# Redesigning a minibinder for a Halobacillus HPr domain protein

The surface this binder covers, on an HPr domain-containing protein from Halobacillus, is mostly one helix, along with a neighboring strand and loop. Leucines, a methionine and a proline make it largely nonpolar, with serine, lysine and histidine side chains among them.

Target sequence: MEVTRMEELSSYQLHLHQPLQTNQVMKLYKLVSKSNQNVYVHQNHLIADSGHLPKLMSFFLLMDINEPLVMIIDGEEVEQTFQEIESSWKDNIAEANCRRRYTDSIINSNSSIFV

The starting minibinder, 68 residues long: SISEIVEKLDEIIYGFLENGDEESALEVLKSFLEGAKSLGNEEIVKQALERFGKDFPDLVEEYEEEEN

Predicted complex (target, then binder):
């Protein structure tokens, strides 16, 4: 009856139609801080680790709302984590798509992956 | 707009300062300046340094002394 959890790496693309409020960014930080997951956001030359609150805040201040942002989630239960983030940001998200999903078999190979 | 971004930065920095978290306030400003510089947005860097230079004078000296 042992259920084997799979470590995943998934990349999501989000389009926002309005900037996030500070409490929405704080919620992402708190969620990541309570988990063993790594969540990164990037857009063009900007990148932030969601576990580092000052950099995360700066990212969302400087990002271009007219361009997509990419969210990379690495760990267990990645889809559940993304759904929690998406729910917290529901009023701000215009569109969200999973770009790529990688599982333990792919991550543990010597293959190159794109995120 | 640049003025709207700097206004929000102001809210965040002084929010940390009001909570006694000067370290986070400084780190936010450093991260903001690094990000703005990587985007090539010299005007936002200038406005941020002008707004917060009195609160963080060592940081202003690090970024530029030629502006005197």

From the binder's first helix, Lys8, Leu9 and Ile12 gather around target Leu61, while Phe16 reaches target Leu53. The second helix runs from Glu27 and Val28, on target Pro54, to Leu39, on target Leu46.

All structures and binding changes here are computed, not measured. Each trial makes its replacements in the template, the best design up to that point.

Trial 1. The p.Ile12Arg and p.Ser38Leu variant is predicted to underperform the template by a wide margin. Binder Ile12 normally lies against target Met57 and Leu61, and Ser38 makes a backbone hydrogen bond to target His45. The variant has no reliable pose, so its contacts are unknown. A charge beside those nonpolar side chains is a plausible cost, though either replacement could be responsible.

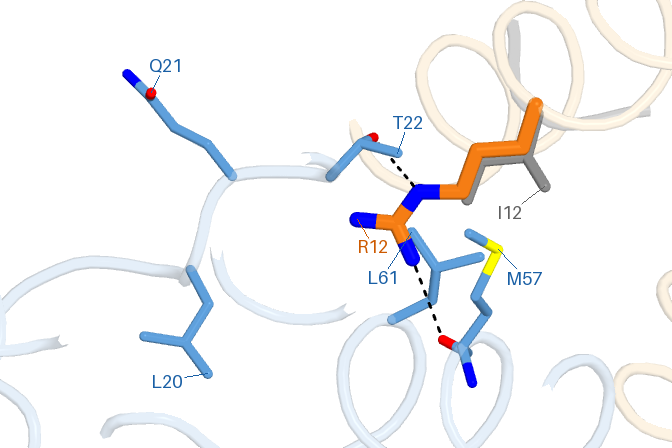
A close-up of p.Ile12Arg near target Thr22, Met57 and Leu61, with the old side chain in gray, the new one in orange and target residues in blue. Only one of the repeated predictions is pictured each time, with dashes for its possible hydrogen bonds; the text counts only contacts that most of the models share.

Trial 2. If p.Ile12Asn and p.Ala36Ser go ahead, the template is expected to remain the better binder. Asn12 still meets target Met57 but loses Leu61, while binder Phe16 picks up Met57. Position 36 only grazes target Leu62, before and after. The likeliest explanation is that a short, polar asparagine covers the patch less well than isoleucine.

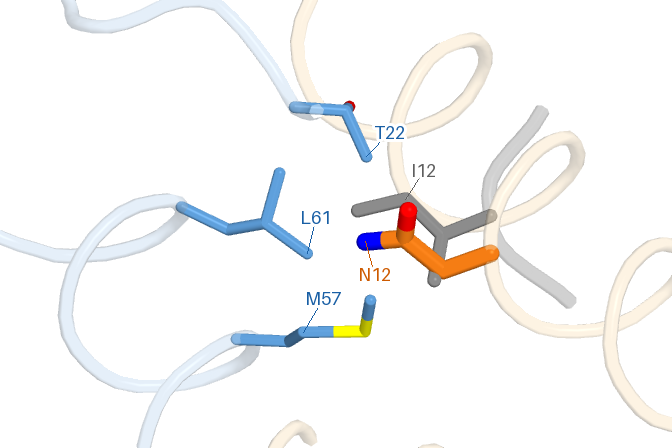
Replacement p.Ile12Asn with target Thr22, Met57 and Leu61.

Trial 3. With p.Leu9Thr and p.Leu39Gly in place, predicted binding is much weaker than for the template. The two binder leucines rest on target Leu61 and Leu46, respectively, and no dependable pose emerges without them. Both replacements remove nonpolar surface, and glycine may also loosen the second helix.

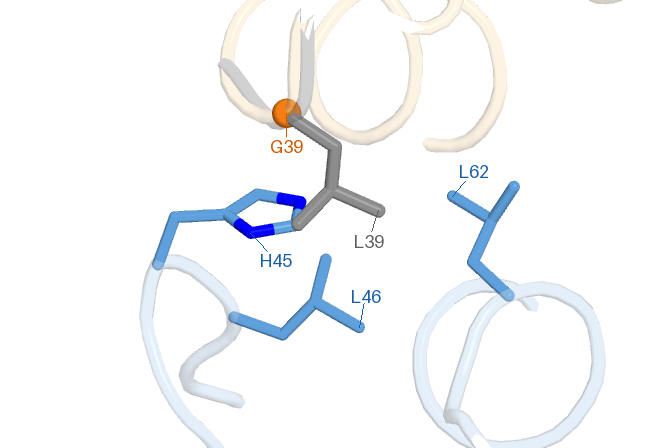
Replacement p.Leu39Gly with target His45, Leu46 and Leu62.

Trial 4. The predicted effect of p.Leu9Lys and p.Gly35Ala on binding is strongly negative. The variant cannot be placed on the target with confidence. Lysine brings a charge to the position that meets target Leu61. Binder Gly35 just brushes target Leu46 and Leu62, and even an added methyl group might alter how closely the helices sit.

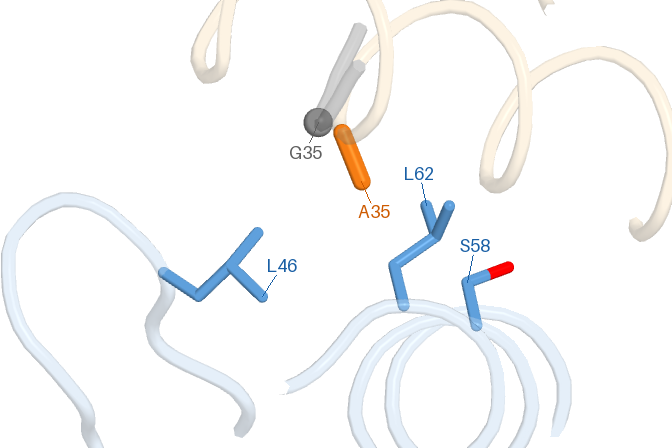
Replacement p.Gly35Ala with target Leu46, Ser58 and Leu62.

Trial 5. Next come p.Phe16Met, p.Phe32Met, p.Gly35Asn and p.Ile44Arg. This binder is expected to bind far more weakly than the template, and its pose is uncertain. It gives up the Phe16 ring on target Leu53 and the Phe32 ring on target Leu61 and Leu62. It also puts polar groups at positions 35 and 44, both on the fringe of target Leu62. Any of these could erode the nonpolar interface.

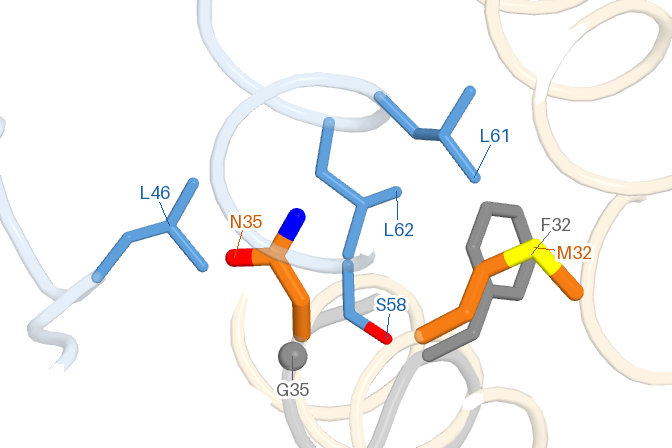
Replacements p.Phe32Met and p.Gly35Asn, laid onto the template's pose, with target Leu46, Ser58, Leu61 and Leu62.

Trial 6. The p.Leu9Phe and p.Ser31Glu variant falls far short of the template in predicted binding. Binder Ser31 sits against target Lys55, so glutamate looks like a natural charge partner, and phenylalanine keeps position 9 nonpolar beside target Leu61. Yet no convincing pose results. One or both of the larger side chains may be a poor fit.

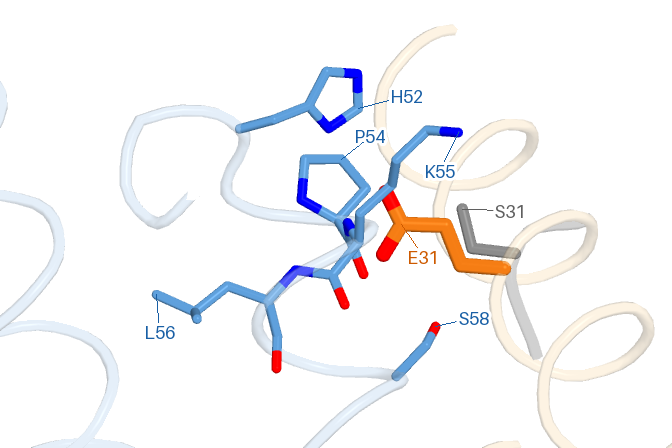
Replacement p.Ser31Glu, laid onto the template's pose, with target His52, Pro54, Lys55 and Ser58.

Trial 7. If p.Ser31Glu and p.Gly35Tyr go ahead, the template is predicted to be much the better binder. Glu31 keeps the contact with target Lys55. Tyr35 reaches well beyond the glycine, touching target Leu46, Ser58, Phe59 and Leu62 and hydrogen bonding to the backbone of target Ile47. These contacts do not explain the loss, a reminder that touching more of the target need not mean a better fit.

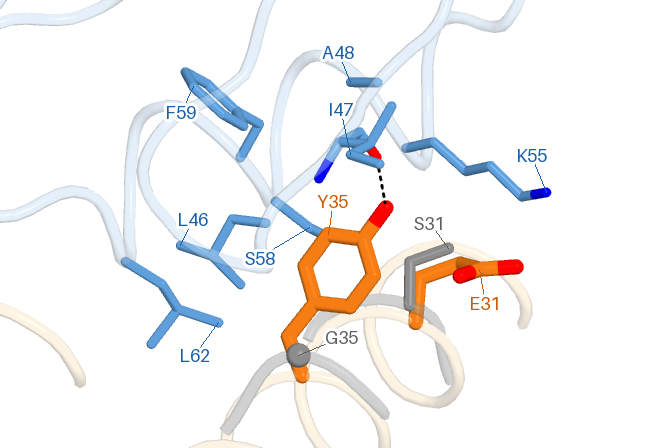
Replacements p.Gly35Tyr and p.Ser31Glu with target Leu46, Ile47, Lys55, Ser58, Phe59 and Leu62.

Trial 8. With p.Phe16His, p.Phe32Leu, p.Ser38Asp and p.Leu39Asn in place, modelled binding drops far below the template's. No trustworthy pose is found. The binder's partners for target Leu53 and Leu46 become polar, its partner for Leu61 and Leu62 shrinks, and a charge appears beside His45. Lost nonpolar packing is a reasonable guess, but it cannot be pinned on one position.

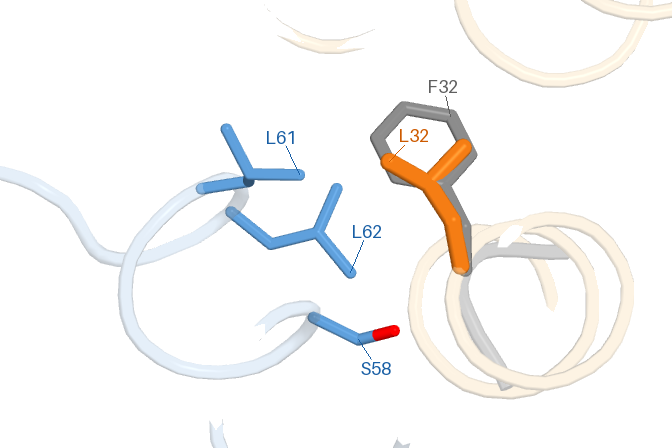
Replacement p.Phe32Leu with target Ser58, Leu61 and Leu62.

Trial 9. The computed effect of p.Leu9Pro and p.Glu27Tyr is a large loss of binding. Binder Glu27 lies against target His52 and Pro54, but the pose is too uncertain to show what tyrosine does there. Proline is the clearer suspect: it lacks the backbone NH that a helix relies on, and it displaces a leucine that meets target Leu61.

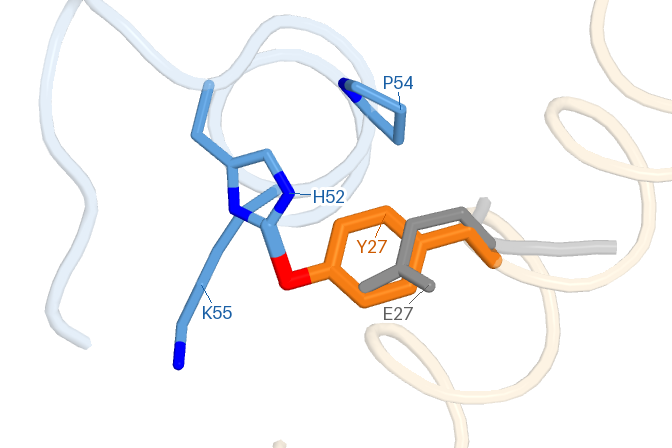
Replacement p.Glu27Tyr with target His52, Pro54 and Lys55.

Trial 10. This trial combines p.Ile5Asn, p.Glu27Leu, p.Ser31Trp and p.Gly35Trp. The binder is predicted to bind much more weakly than the template and finds no credible pose. Tryptophans replace small residues facing target Lys55, Leu46 and Leu62, which could hold the second helix away from the surface. The changes at position 5, near target Leu61, and position 27, on His52 and Pro54, may also contribute.

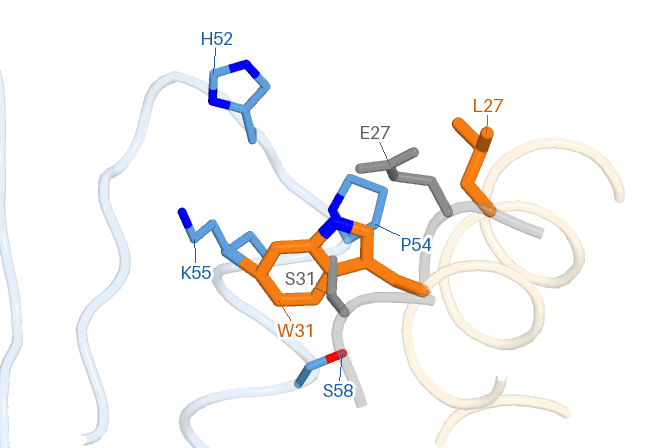
Replacements p.Ser31Trp and p.Glu27Leu with target His52, Pro54, Lys55 and Ser58.

Trial 11. The p.Ile5Leu, p.Glu34Ser, p.Glu42Lys and p.Lys54Glu variant is predicted to outperform the template. Leu5 settles against target Leu61, which isoleucine only skims, while binder Lys8 eases away from it. Ser34 drops glutamate's faint contact with target Lys55. Binder positions 42 and 54, in the third helix, have no lasting target contact in either form. Closer packing at position 5 may help, but the gain belongs to the whole set, which is carried forward as the new template.

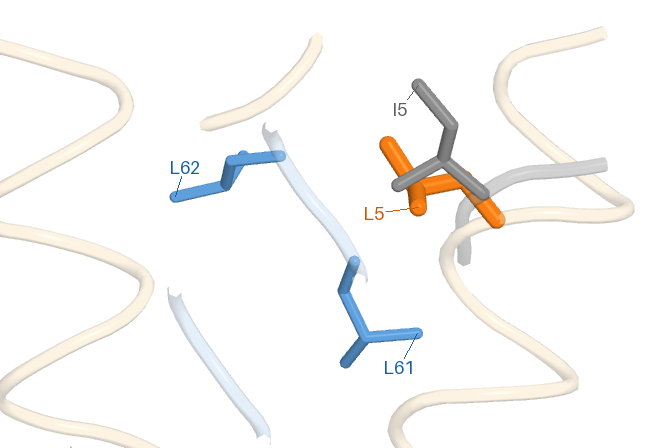
Replacement p.Ile5Leu with target Leu61 and Leu62.

Trial 12. If p.Leu5Trp and p.Lys8Met go ahead, the template is expected to stay far ahead. Both binder positions border target Leu61, with Leu5 in firm contact and Lys8 at the margin. More nonpolar surface might seem welcome, but the variant has no reliable pose. Tryptophan may be too bulky, or the lysine may matter more than its light contact suggests.

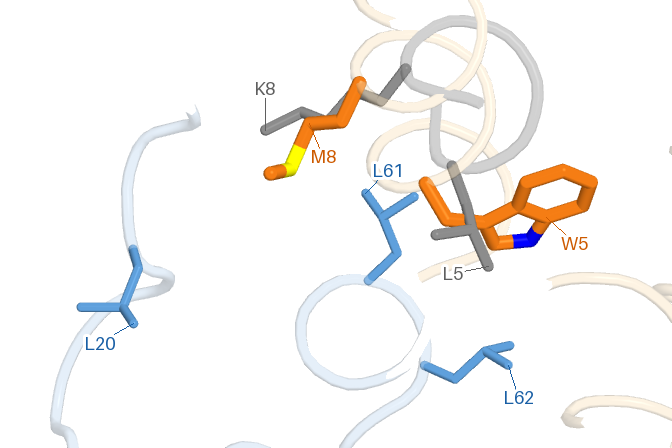
Replacements p.Leu5Trp and p.Lys8Met with target Leu20, Leu61 and Leu62.

Trial 13. With p.Leu5Thr and p.Tyr14Asp in place, predicted binding is stronger than for the template. Thr5 still rests on target Leu61, so a smaller, partly polar residue can fill this role. Binder position 14 has no persistent target contact as either tyrosine or aspartate. The contacts leave the improvement unexplained. Both replacements enter the template.

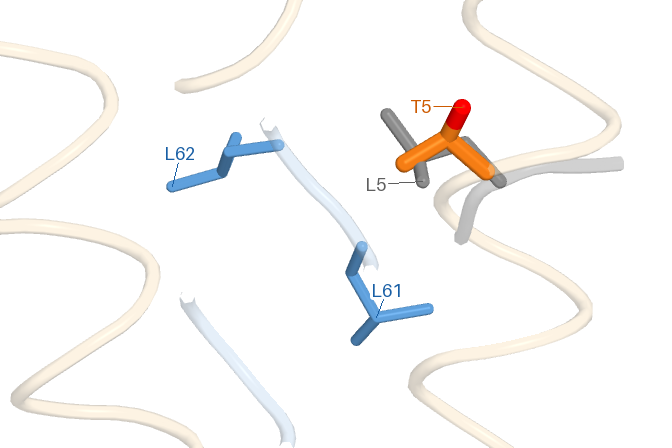
Replacement p.Leu5Thr with target Leu61 and Leu62.

Trial 14. The predicted effect of p.Ile12Met and p.Ser31Lys on binding is sharply negative. Met12 keeps isoleucine's contacts with target Met57 and Leu61. Lys31 touches target Pro54 as well as Lys55, and binder Glu27 loses both its packing and a hydrogen bond with target His52. Lysine beside lysine could repel, but glutamate and tryptophan at position 31 also accompany large losses, so size is the more consistent suspect.

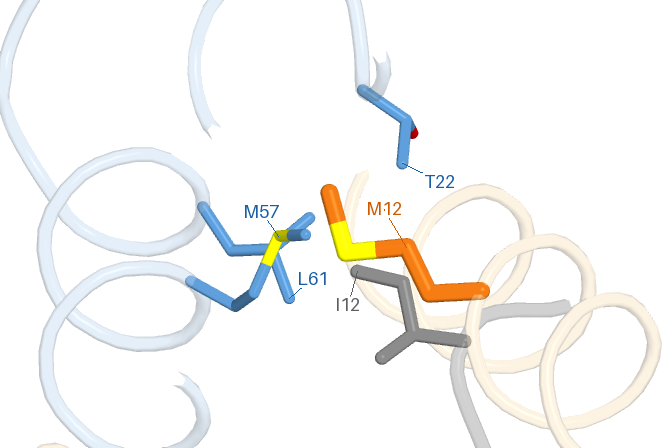
Replacement p.Ile12Met with target Thr22, Met57 and Leu61.

Trial 15. Next are p.Leu9Arg and p.Ala36Ser. This binder is expected to bind far more weakly than the template, with no well-defined pose. Arginine puts a charge where leucine meets target Leu61, while position 36 is only on the edge of target Leu62. The same serine leaves the pose intact in trial 2, on an earlier template, which points toward the arginine.

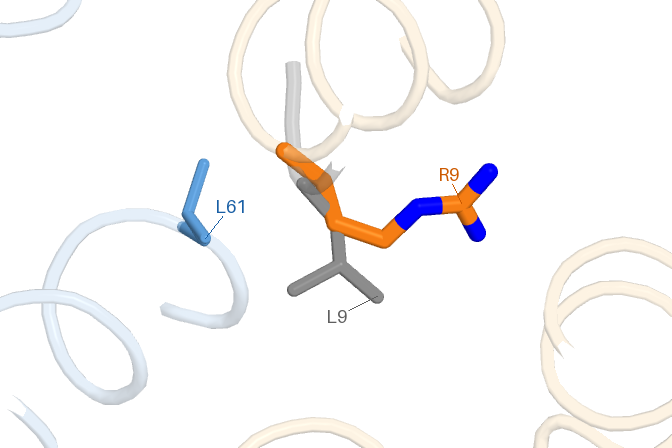
Replacement p.Leu9Arg with target Leu61.

Trial 16. The p.Leu9Lys and p.Leu39Ile variant is predicted to underperform the template badly. Lys9 keeps only a glancing contact with target Leu61, while Ile39 holds target Leu46 and adds Leu62. Elsewhere, binder Thr5 hydrogen bonds to the backbone of target Leu61, Ser31 gains Pro54 and Ile44 gains Leu62, but Phe16 loses Leu53 and Glu27 loses His52. The binder seems to shift, perhaps because lysine cannot reproduce leucine's snug fit.

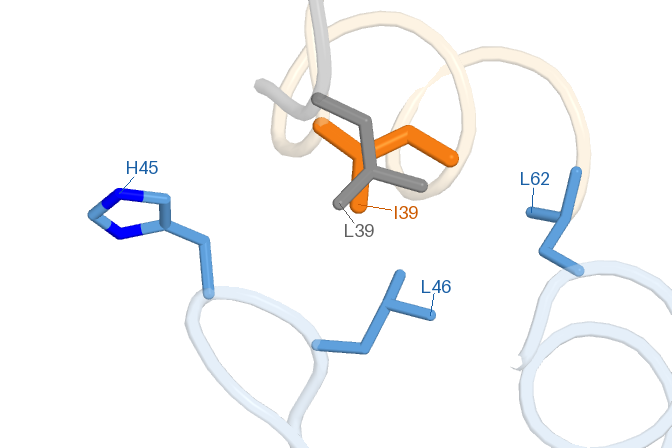
Replacement p.Leu39Ile with target His45, Leu46 and Leu62.

Trial 17. If p.Ile12Tyr and p.Lys46Arg go ahead, the template is predicted to be outperformed. Tyr12 retains target Met57 and Leu61 and extends to target Thr22, with both packing and a hydrogen bond. Binder Phe16 also gains Met57. Binder position 46, in the third helix, makes no steady contact before or after. Tyrosine is the likelier contributor, since its ring can cover the nonpolar patch while its hydroxyl suits a polar neighbor, though it is never tested alone. Both replacements are kept.

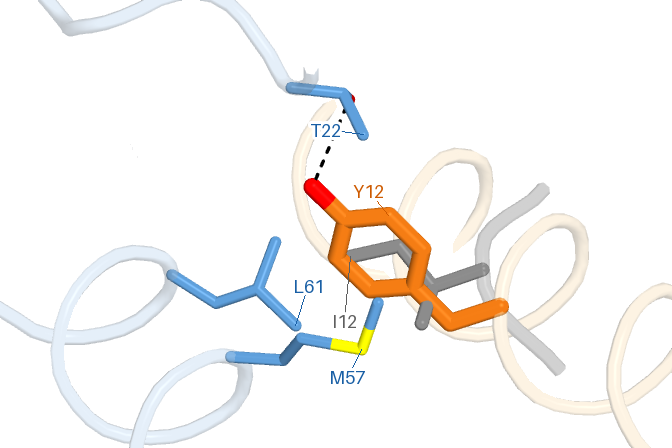
Replacement p.Ile12Tyr with target Thr22, Met57 and Leu61.

That last variant is the best design overall. It carries p.Ile5Thr, p.Ile12Tyr, p.Tyr14Asp, p.Glu34Ser, p.Glu42Lys, p.Lys46Arg and p.Lys54Glu relative to the start, and its predicted binding is far stronger. In its confidently modelled interface, binder Lys8 also rests on target Leu61 and hydrogen bonds to target Thr22.

Final sequence: SISETVEKLDEYIDGFLENGDEESALEVLKSFLSGAKSLGNKEIVRQALERFGEDFPDLVEEYEEEEN

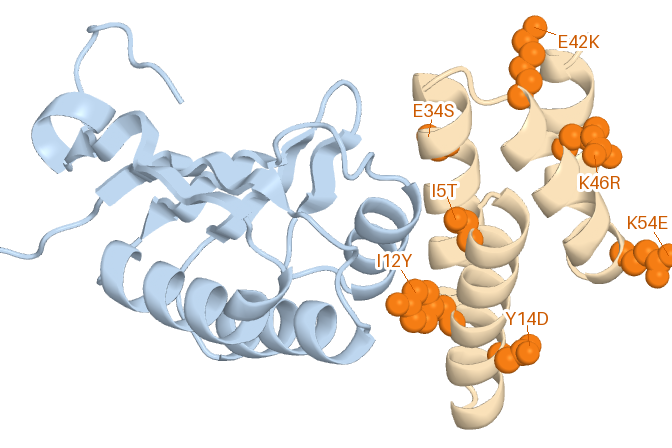
The whole final complex, with the target in pale blue, the binder in pale orange and side chains that differ from the start as orange spheres.

What does this target want from a binder? Since every trial changes several residues, the lessons for single positions are inferences. The predictions favor close, mostly nonpolar packing around target Leu61, supplied by binder Thr5, Lys8, Leu9, Tyr12 and Phe32. Position 9 does best as leucine: every variant with a charged, polar, aromatic or proline residue there fares much worse. Position 12 favors a side chain that covers target Met57 and Leu61 and can hydrogen bond to Thr22, as tyrosine does. Position 5 accepts a modest side chain such as leucine or threonine.

Around that center, the predictions favor keeping Phe16 on target Leu53 and Met57, Glu27 and Val28 on Pro54, Phe32 on Leu61 and Leu62, and Leu39 on Leu46. They also favor small residues where the second helix faces the target, namely Ser31 and Gly35. The changes to avoid are added bulk at those two positions, proline in the first helix, and shrinking the leucines and phenylalanines that carry the interface or making them polar.